The target was a bacterial DUF86 domain-containing protein, or one domain of it, with the sequence: MLEPDVILAKVGNIQRCLRRISEVTDNDPDALNEIDKQDIFVLNLQRAIEATIDIATHVIASEGLGLATTIKENFKLLRDAGIIGDEVMKKMQSMVGFRNIAIHDYTSIDTDILKSILKNNLKDIEEFYTLILKRFNICKQN

The starting design was an 88-residue minibinder with the sequence: SRLEAAAERAKQIIRDGGISEATILALLRETDEEVRRILAAGVSDEEALRRFAYAFGDEAWRIQQGPSVSEELKVRVLRVNKRVFALL

Backbone model:
């Protein structure tokens, strides 16, 4: 059974992470030239992505959509069920790609990639959870 | 080997003690000591080094998701993870 409070808790975590990113960077990609700010950005981005994955796995389990063998497959199962479209699936799978690199190969991440994510891709996470909230009629309570 | 023991200890510290400031600081201290040893003496067993790095990285990831861990401590964990993976 889908539990709205679980999803809302994860959305709240995402929103806190994105707010912290905005606080540290002032939404300016050049802030990421400073390593201390870059580290806080990466930490909060990783946490937001993990919470996004947690939302996806909760929906898959509660709706009986199958079993994913990889993290990226979670988003394919959501797409196959008609819950998200192809474009959102691809955006979330790209975020999983970043997450996999960040766990075990953080030193290889190009700062220009981080700047691009800050500038262009944080809204993709918001798009994903907004679709989930709408799809399952979950209302935020303040 | 020493690296195999270090990899096992990284897994055990969080498993046995849970996620707390004390267990995180213990993990970071032991990991920093191992990194310094490797930088000073090198390592001949690359697979053991990889296993050590991945064991620490998995625990670092769990800590970074922890709701009761301060951002300052999470950043310290992230920075040690960077140093560990730079050895590979």
């Amino acid at each position: 059974m889908l539990e709205p409070d679980v999803i809302l808790a994860k959305v709240g975590n995402i929103q806190r992470c994105l707010r912290r990113i905005s606080e540290v960077t002032d939404n300016d990609p050049d802030a990421l030239n400073e390593i201390d700010k870059q580290d806080i950005f990466v930490l909060n981005l990783q946490r937001a992505i993990e919470a996004t994955i947690d939302i996806a796995t909760h929906v898959i389990a509660s709706e009986g959509l199958g079993l994913a063998t990889t993290i990226k497959e979670n988003f394919k199962l959501l797409r196959d069920a008609g819950i998200i479209g192809d474009e959102v699936m691809k955006k979330m799978q790209s975020m999983v790609g970043f997450r996999n690199i960040a766990i075990h190969d953080y030193t290889s991440i190009d700062t220009d990639i981080l700047k691009s994510i800050l500038k262009n891709n944080l809204k993709d996470i918001e798009e994903f959870y907004t679709l989930i909230l709408k799809r399952f009629n979950i209302c935020k309570q303040n | 080997s020493r690296l195999e023991a270090a990899a096992e200890r990284a897994k055990q510290i969080i498993r046995d003690g849970g996620i707390s400031e004390a267990t995180i600081l213990a993990l970071l201290r032991e990991t920093d000591e191992e990194v310094r040893r490797i930088l000073a003496a090198g390592v001949s067993d690359e697979e053991a080094l990889r296993r050590f790095a991945y064991a620490f990285g998995d625990e670092a990831w769990r800590i970074q998701q922890g709701p009761s861990v301060s951002e300052e401590l999470k950043v310290r964990v992230l920075r040690v993870n960077k140093r560990v993976f730079a050895l590979l």

The site was largely helical. It included an acidic patch at Asp36 and Asp39, a stretch running through Leu43 and Arg47 to Glu50 with Arg20 nearby, and a segment from Arg99 to Thr107 that presented Ile103, His104 and Tyr106. The binder met this surface with its third and fourth helices. All structures and binding outcomes described here were computed, not measured. Each candidate was made from the running best and compared with it.

## Candidate 1: F85H

Phe85, in the binder's fourth helix, rested against the target's His104 and was replaced by histidine. Predicted affinity increased, and the candidate became the running best. His85 kept the contact and added a hydrogen bond to His104, suggesting that a polar ring suited this spot better than a purely hydrophobic one.

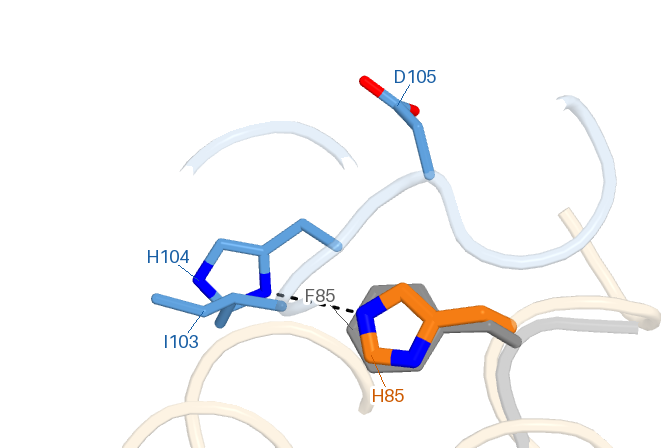
F85H beside target Ile103, His104 and Asp105, with the old side chain in gray, the new one in orange and target residues in blue. In every panel, a dashed line is a polar contact in that particular model; the description keeps to bonds found in a majority of the models.

## Candidate 2: K74G

Lys74, in the same helix, lay against the target's Leu43, with its positive charge close to that of Arg47. Substituting glycine gave a predicted gain and was carried forward. Gly74 only grazed those residues, but the backbone of binder Val69 now hydrogen-bonded to Arg47, and binder Glu71 and Val75 reached target Ile40 and Asp39, respectively. Removing bulk and charge repulsion probably let the helix settle closer, although His85 lost its hydrogen bond to His104.

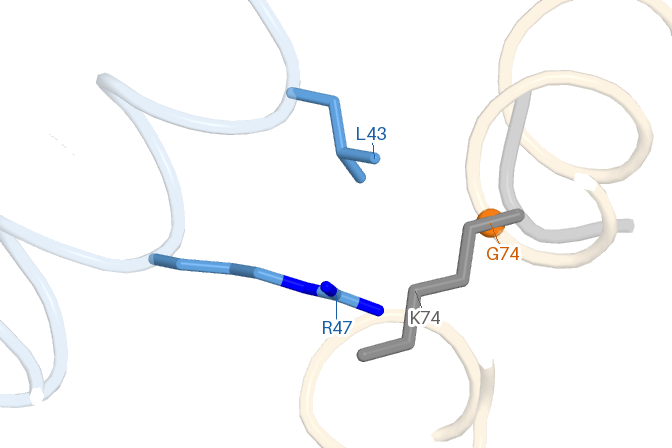
K74G with target Leu43 and Arg47.

## Candidate 3: W61H

In the third helix, Trp61 covered the target's Gln46, Glu50, Arg99 and Ile103 and hydrogen-bonded to Glu50. With histidine in its place, computed binding went up, and the substitution was kept. His61 retained the hydrogen bond and every contact except Gln46. A smaller, more polar ring may have fitted better among these charged side chains.

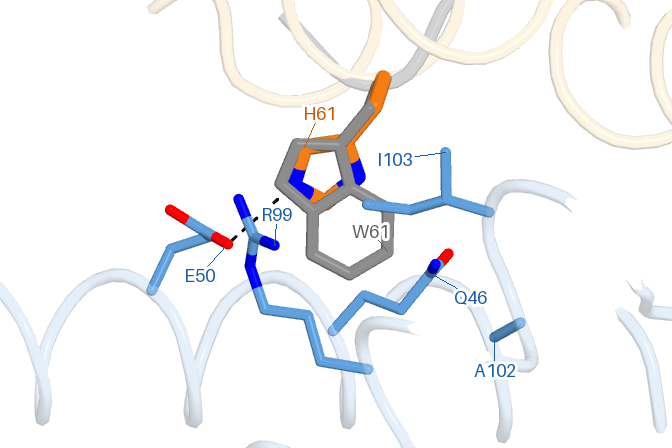
W61H among target Gln46, Glu50, Arg99 and Ile103.

## Candidate 4: Y54K

Lysine replaced Tyr54, a third-helix residue that leaned on the target's His104 and made a backbone hydrogen bond to it. Predicted affinity was essentially unchanged, so the running best stood. Lys54 lacked the hydrogen bond but still lay against His104, its long aliphatic stem apparently standing in for the ring.

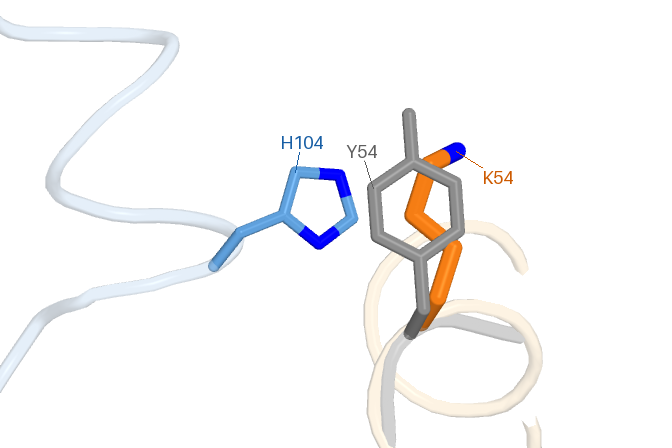
Y54K next to target His104.

## Candidate 5: I19L + E46D + A53R

Binder Ile19, in a loop, and Glu46, in the third helix, had no persistent target contact, while Ala53 just brushed the target's His104. Together the three substitutions were predicted to strengthen binding, and all were adopted. Arg53 lay along His104, hydrogen-bonded to its backbone and formed a salt bridge with target Asp105. Elsewhere, His85 gained a hydrogen bond to the backbone of target Tyr106, and His61 lost contact with target Arg99. Since Leu19 and Asp46 stayed off the interface, Arg53 was the likeliest contributor, though it was not tested alone.

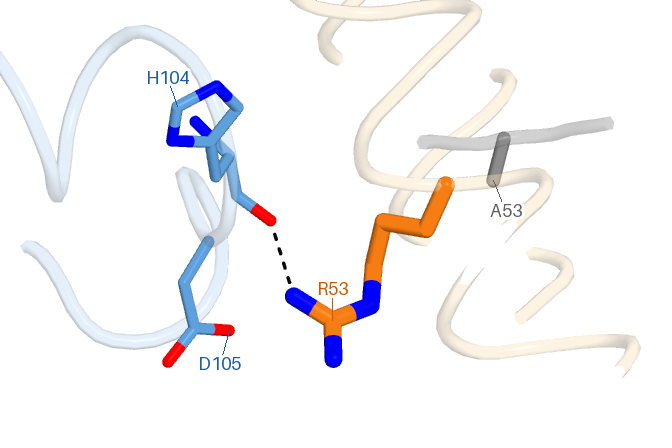
A53R with target His104 and Asp105.

## Candidate 6: S70W

Ser70, in the loop before the fourth helix, made only glancing contact with the target's Arg47. Tryptophan here produced a large predicted loss and was discarded. The binder could no longer be placed reliably on the target, so no contacts explained the result. The loop may have lacked room for so large a ring.

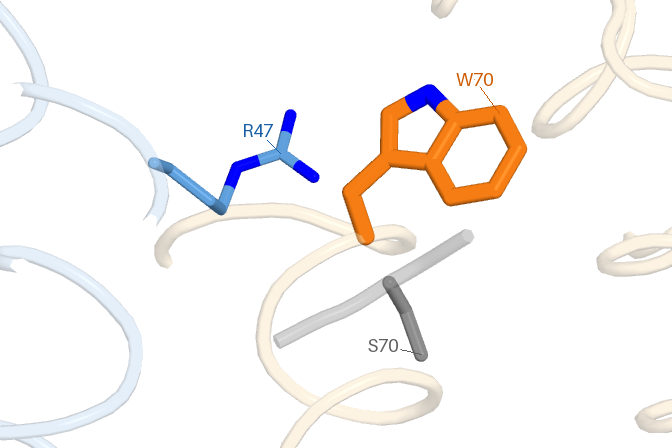
S70W near target Arg47.

## Candidate 7: E71W

Glu71, early in the fourth helix, touched the target's Arg20 and Leu43, forming a salt bridge with Arg20 and a hydrogen bond with Asn44. Computed binding fell sharply with tryptophan, which was not kept. No dependable bound arrangement emerged. Tryptophan cannot reproduce a carboxylate's charge pairing, so a lost polar anchor, added bulk or both were plausible causes.

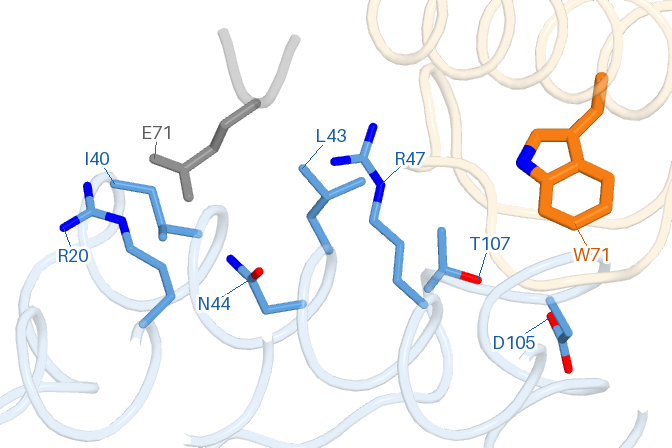
E71W laid onto the earlier design's pose, with target residues including Arg20, Leu43 and Asn44.

## Candidate 8: A5R + E34F + H61Q + H85F

Ala5 and Glu34, in the binder's first two helices, made no lasting target contact. His61 engaged target Glu50 and Ile103, and His85 touched target His104, Asp105 and Tyr106, bonding to the backbone of the last. The combination was predicted to be very harmful and was dropped. Gln61 still hydrogen-bonded to Glu50 but no longer packed against it, Phe85 touched only Tyr106, and Arg53 lost its bond to the His104 backbone. Losing both histidines probably mattered most, though their shares could not be separated.

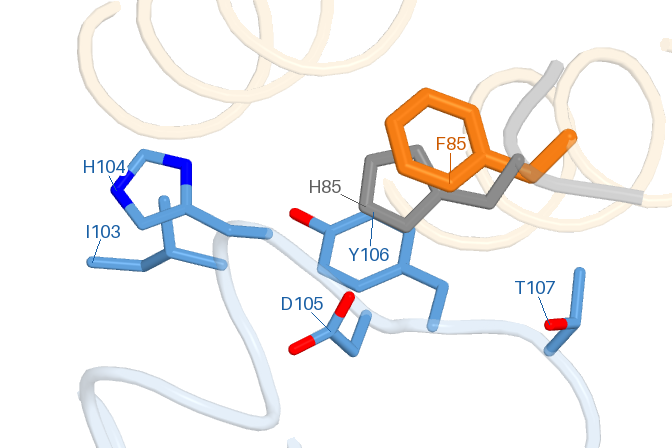
H85F beside the target segment from Ile103 to Thr107.

## Candidate 9: R53L + Y54L + D58N + H61R

All four positions lay in the third helix. Arg53, Tyr54 and Asp58 surrounded the target's His104, with Arg53 also paired to Asp105, while His61 bonded to target Glu50. Predicted affinity decreased greatly, and the running best was retained. Leu53 lost the salt bridge and scarcely reached His104, although Leu54 and Asn58 still engaged it. Arg61 paired with Glu50 but approached the like-charged target Arg99, and His85 lost its bond to Tyr106. The missing salt bridge and the new repulsion may both have contributed.

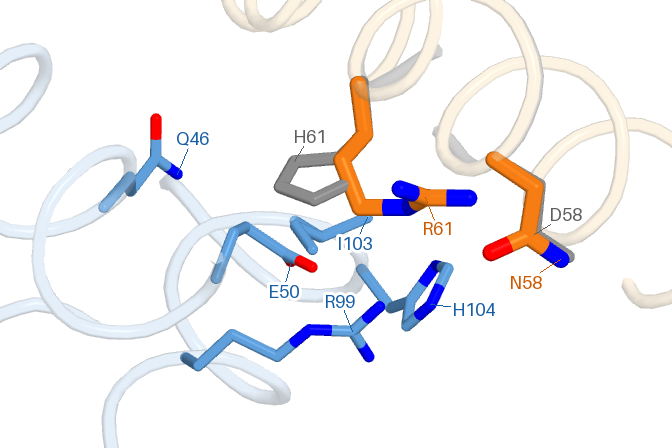
H61R and D58N with target Glu50, Arg99, Ile103 and His104.

## Candidate 10: Y54R

Tyr54, still resting on the target's His104, was changed to arginine. The substitution was predicted to be harmless but offered no clear gain, and the running best stayed as it was. Arg54 made the same contact, again suggesting that an aromatic ring was dispensable here.

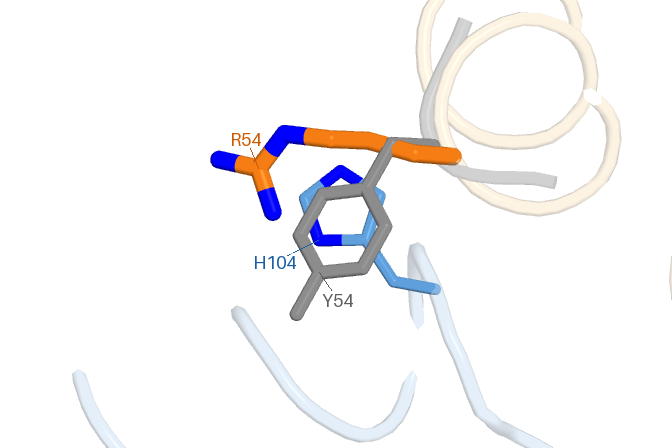
Y54R against target His104.

## Candidate 11: Q65N

Gln65, at the end of the third helix, lay across the target's Arg47 and Glu50. Shortening it to asparagine left computed binding about level, and glutamine was retained. Asn65 only skimmed target Leu43, Gln46 and Arg47, while binder His61 gained contact with Gln46 and binder Leu78 lost contact with Tyr106. Either the glutamine contributed little or these shifts offset one another.

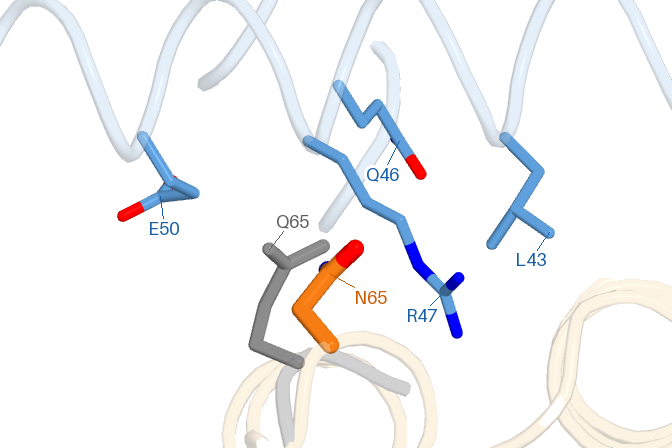
Q65N with target Leu43, Gln46, Arg47 and Glu50.

## Candidate 12: Y54R + G66D + L73E + N81Q

Tyr54 touched the target's His104, and Asn81, in the fourth helix, hydrogen-bonded to the backbone of target Ile103. Neither Gly66 in the loop nor Leu73 in the fourth helix held a stable contact. The set brought a predicted gain and became the running best.

Gln81 bonded to the backbones of both Ala102 and Ile103, Asp66 lightly touched target Arg47, Arg54 stayed on His104, and Glu73 remained off the interface. The longer reach of Gln81 and an acid near Arg47 were plausible benefits, but neither was isolated. Some contacts were given up: Arg53's bond to the His104 backbone, Asp58's packing against His104, and a hydrogen bond from binder Gln64 to target Gln46.

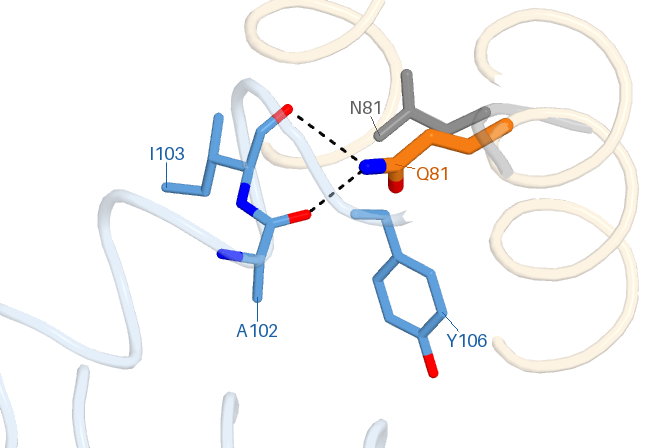
N81Q with target Ala102, Ile103 and Tyr106.

## Candidate 13: R79Q

Arg79, in the fourth helix, formed salt bridges with the target's Asp36 and Asp39. Predicted affinity hardly moved with glutamine, and arginine stayed. Gln79 hydrogen-bonded to Asp39, so a neutral polar contact seemed sufficient, perhaps because binder Lys82 already supplied a countercharge.

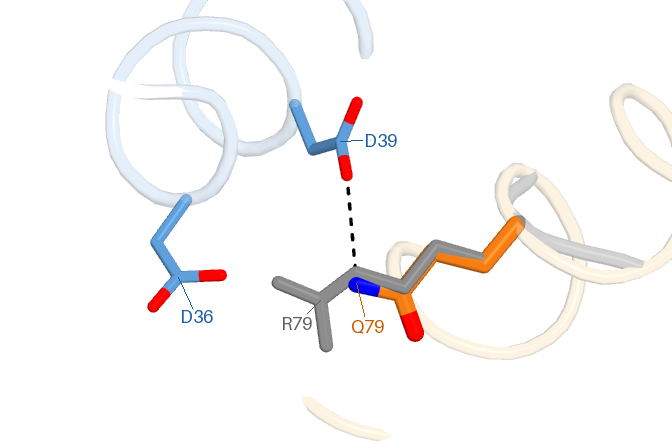
R79Q facing target Asp36 and Asp39.

## Candidate 14: L78K

Leu78, midway along the fourth helix, sat against the target's Asp39, Val42 and Tyr106. Lysine was predicted to weaken binding and was rejected. Lys78 nevertheless touched Val42, Leu43 and Tyr106 and hydrogen-bonded to Gln46, so the contacts alone did not explain the loss. Partly burying a charge among hydrophobic side chains probably cost more than the new bond returned.

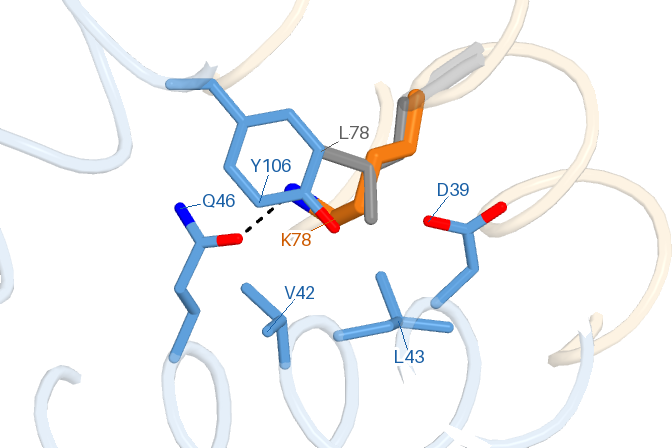
L78K among target Asp39, Val42, Leu43, Gln46 and Tyr106.

## Candidate 15: H61V

His61, which hydrogen-bonded to the target's Glu50 and touched Ile103, was changed to valine. Computed binding went down, and histidine was kept. Val61 reached only Ile103. A short, nonpolar side chain could not bond to Glu50 as histidine and tryptophan had, which likely accounted for the decrease.

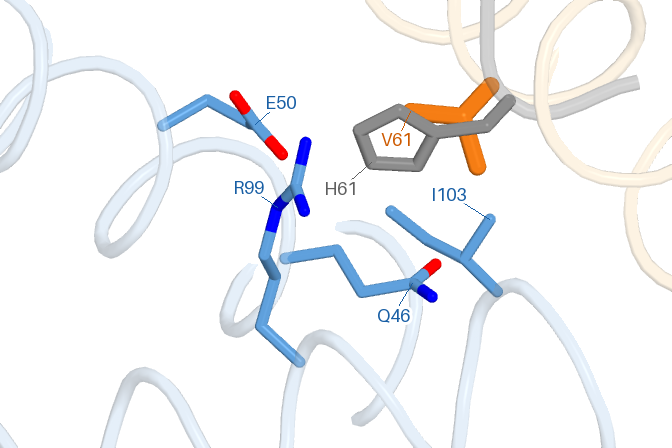
H61V with target Gln46, Glu50, Arg99 and Ile103.

## Candidate 16: D66Q + G74V + K82L

Asp66 and Gly74 both grazed the target's Arg47, and Gly74 also brushed Leu43. Lys82 formed a salt bridge with target Asp39 and lay against Tyr106. A large predicted loss followed, and the set was discarded. The complex was too uncertain to assign contacts. Crowding at position 74 and removal of the Lys82 charge were both reasonable suspects.

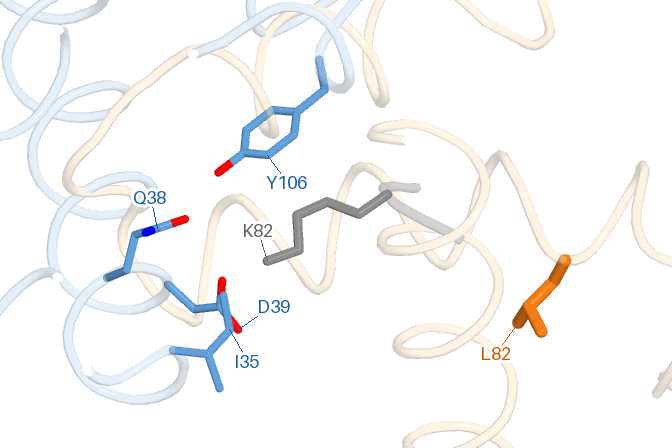
K82L laid onto the earlier design's pose, with target Ile35, Gln38, Asp39 and Tyr106.

## Candidate 17: S70D + E71D + G74Y + R79F

Ser70 and Gly74 lay just within reach of the target's Arg47, Glu71 held target Arg20 and Asn44, and Arg79 paired with the acidic patch. These substitutions were predicted to weaken binding severely, and none was kept. The model found no trustworthy placement for the binder. Tyr74 may have obstructed the helix's approach, or Asp71 may have fallen short of its partners, but no single cause could be identified.

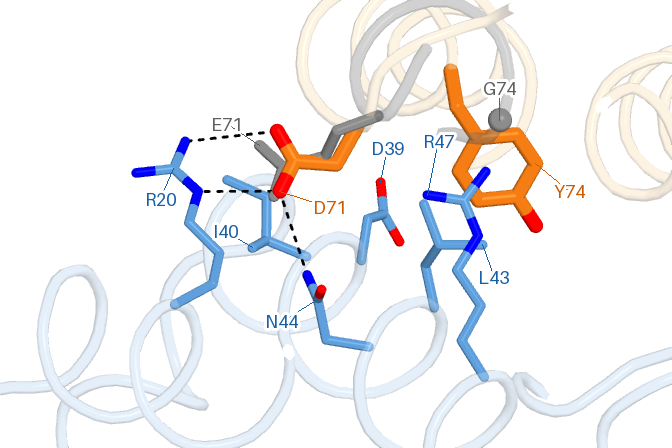
E71D and G74Y with target residues including Arg20, Leu43, Asn44 and Arg47.

## Candidate 18: R54Y

Arg54, lying against the target's His104, was returned to tyrosine. Computed binding stayed about the same, leaving the running best in place. Tyr54 touched His104, and Arg53 regained its bond to that residue's backbone. This implied that the gain in candidate 12 had come from among its other three substitutions.

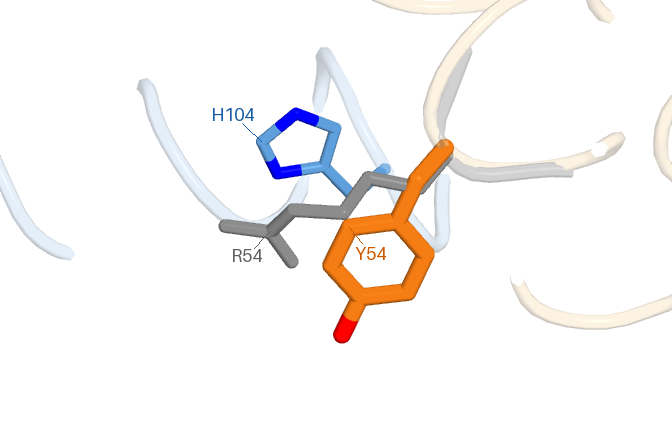
R54Y beside target His104.

## The resulting design and the target's preferences

Candidate 12 was the best overall, with predicted binding far stronger than that of the starting design. It carried I19L + E46D + A53R + Y54R + W61H + G66D + L73E + K74G + N81Q + F85H.

Its sequence was: SRLEAAAERAKQIIRDGGLSEATILALLRETDEEVRRILAAGVSDDEALRRFRRAFGDEAHRIQQDPSVSEEEGVRVLRVQKRVHALL

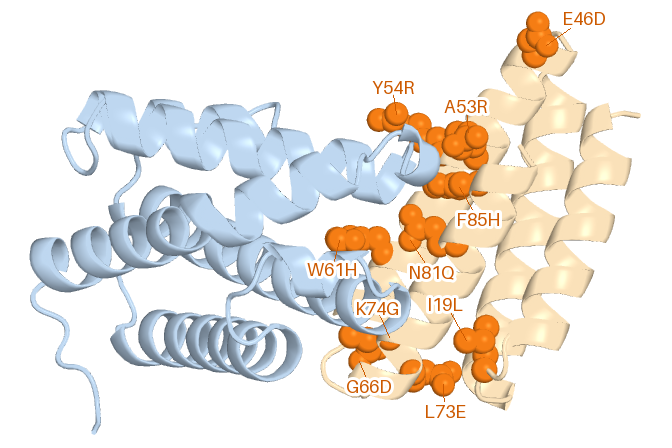
The final complex, with the target in pale blue, the binder in pale orange and side chains that differ from the start as orange spheres.

Along the binder's third helix, the predictions favored a compact polar ring at position 61, where histidine bonded to target Glu50 and outperformed both tryptophan and valine. The best design also paired Arg53 with target Asp105 and bonded Asp58 to target His104, although those positions changed only in combinations. Position 54 accepted tyrosine, lysine or arginine, and position 65 accepted either amide.

Along the fourth helix, the predictions favored glutamate at 71 for target Arg20 and Asn44, glycine at 74 beside target Leu43 and Arg47, hydrophobic leucine at 78 against target Val42 and Tyr106, and histidine at 85 next to target His104. Less direct evidence supported glutamine at 81 to reach the target backbone and lysine at 82 to pair with target Asp39. Either arginine or glutamine served at 79.

The features to avoid were tryptophan at 70 or 71, lysine at 78 and, more tentatively, bulk at 74 or positive charge close to the target's Arg47 or Arg99. Overall, the predictions favored a closely seated fourth helix with a small hydrophobic center, flanked by polar side chains matched to the target's charges and exposed backbone.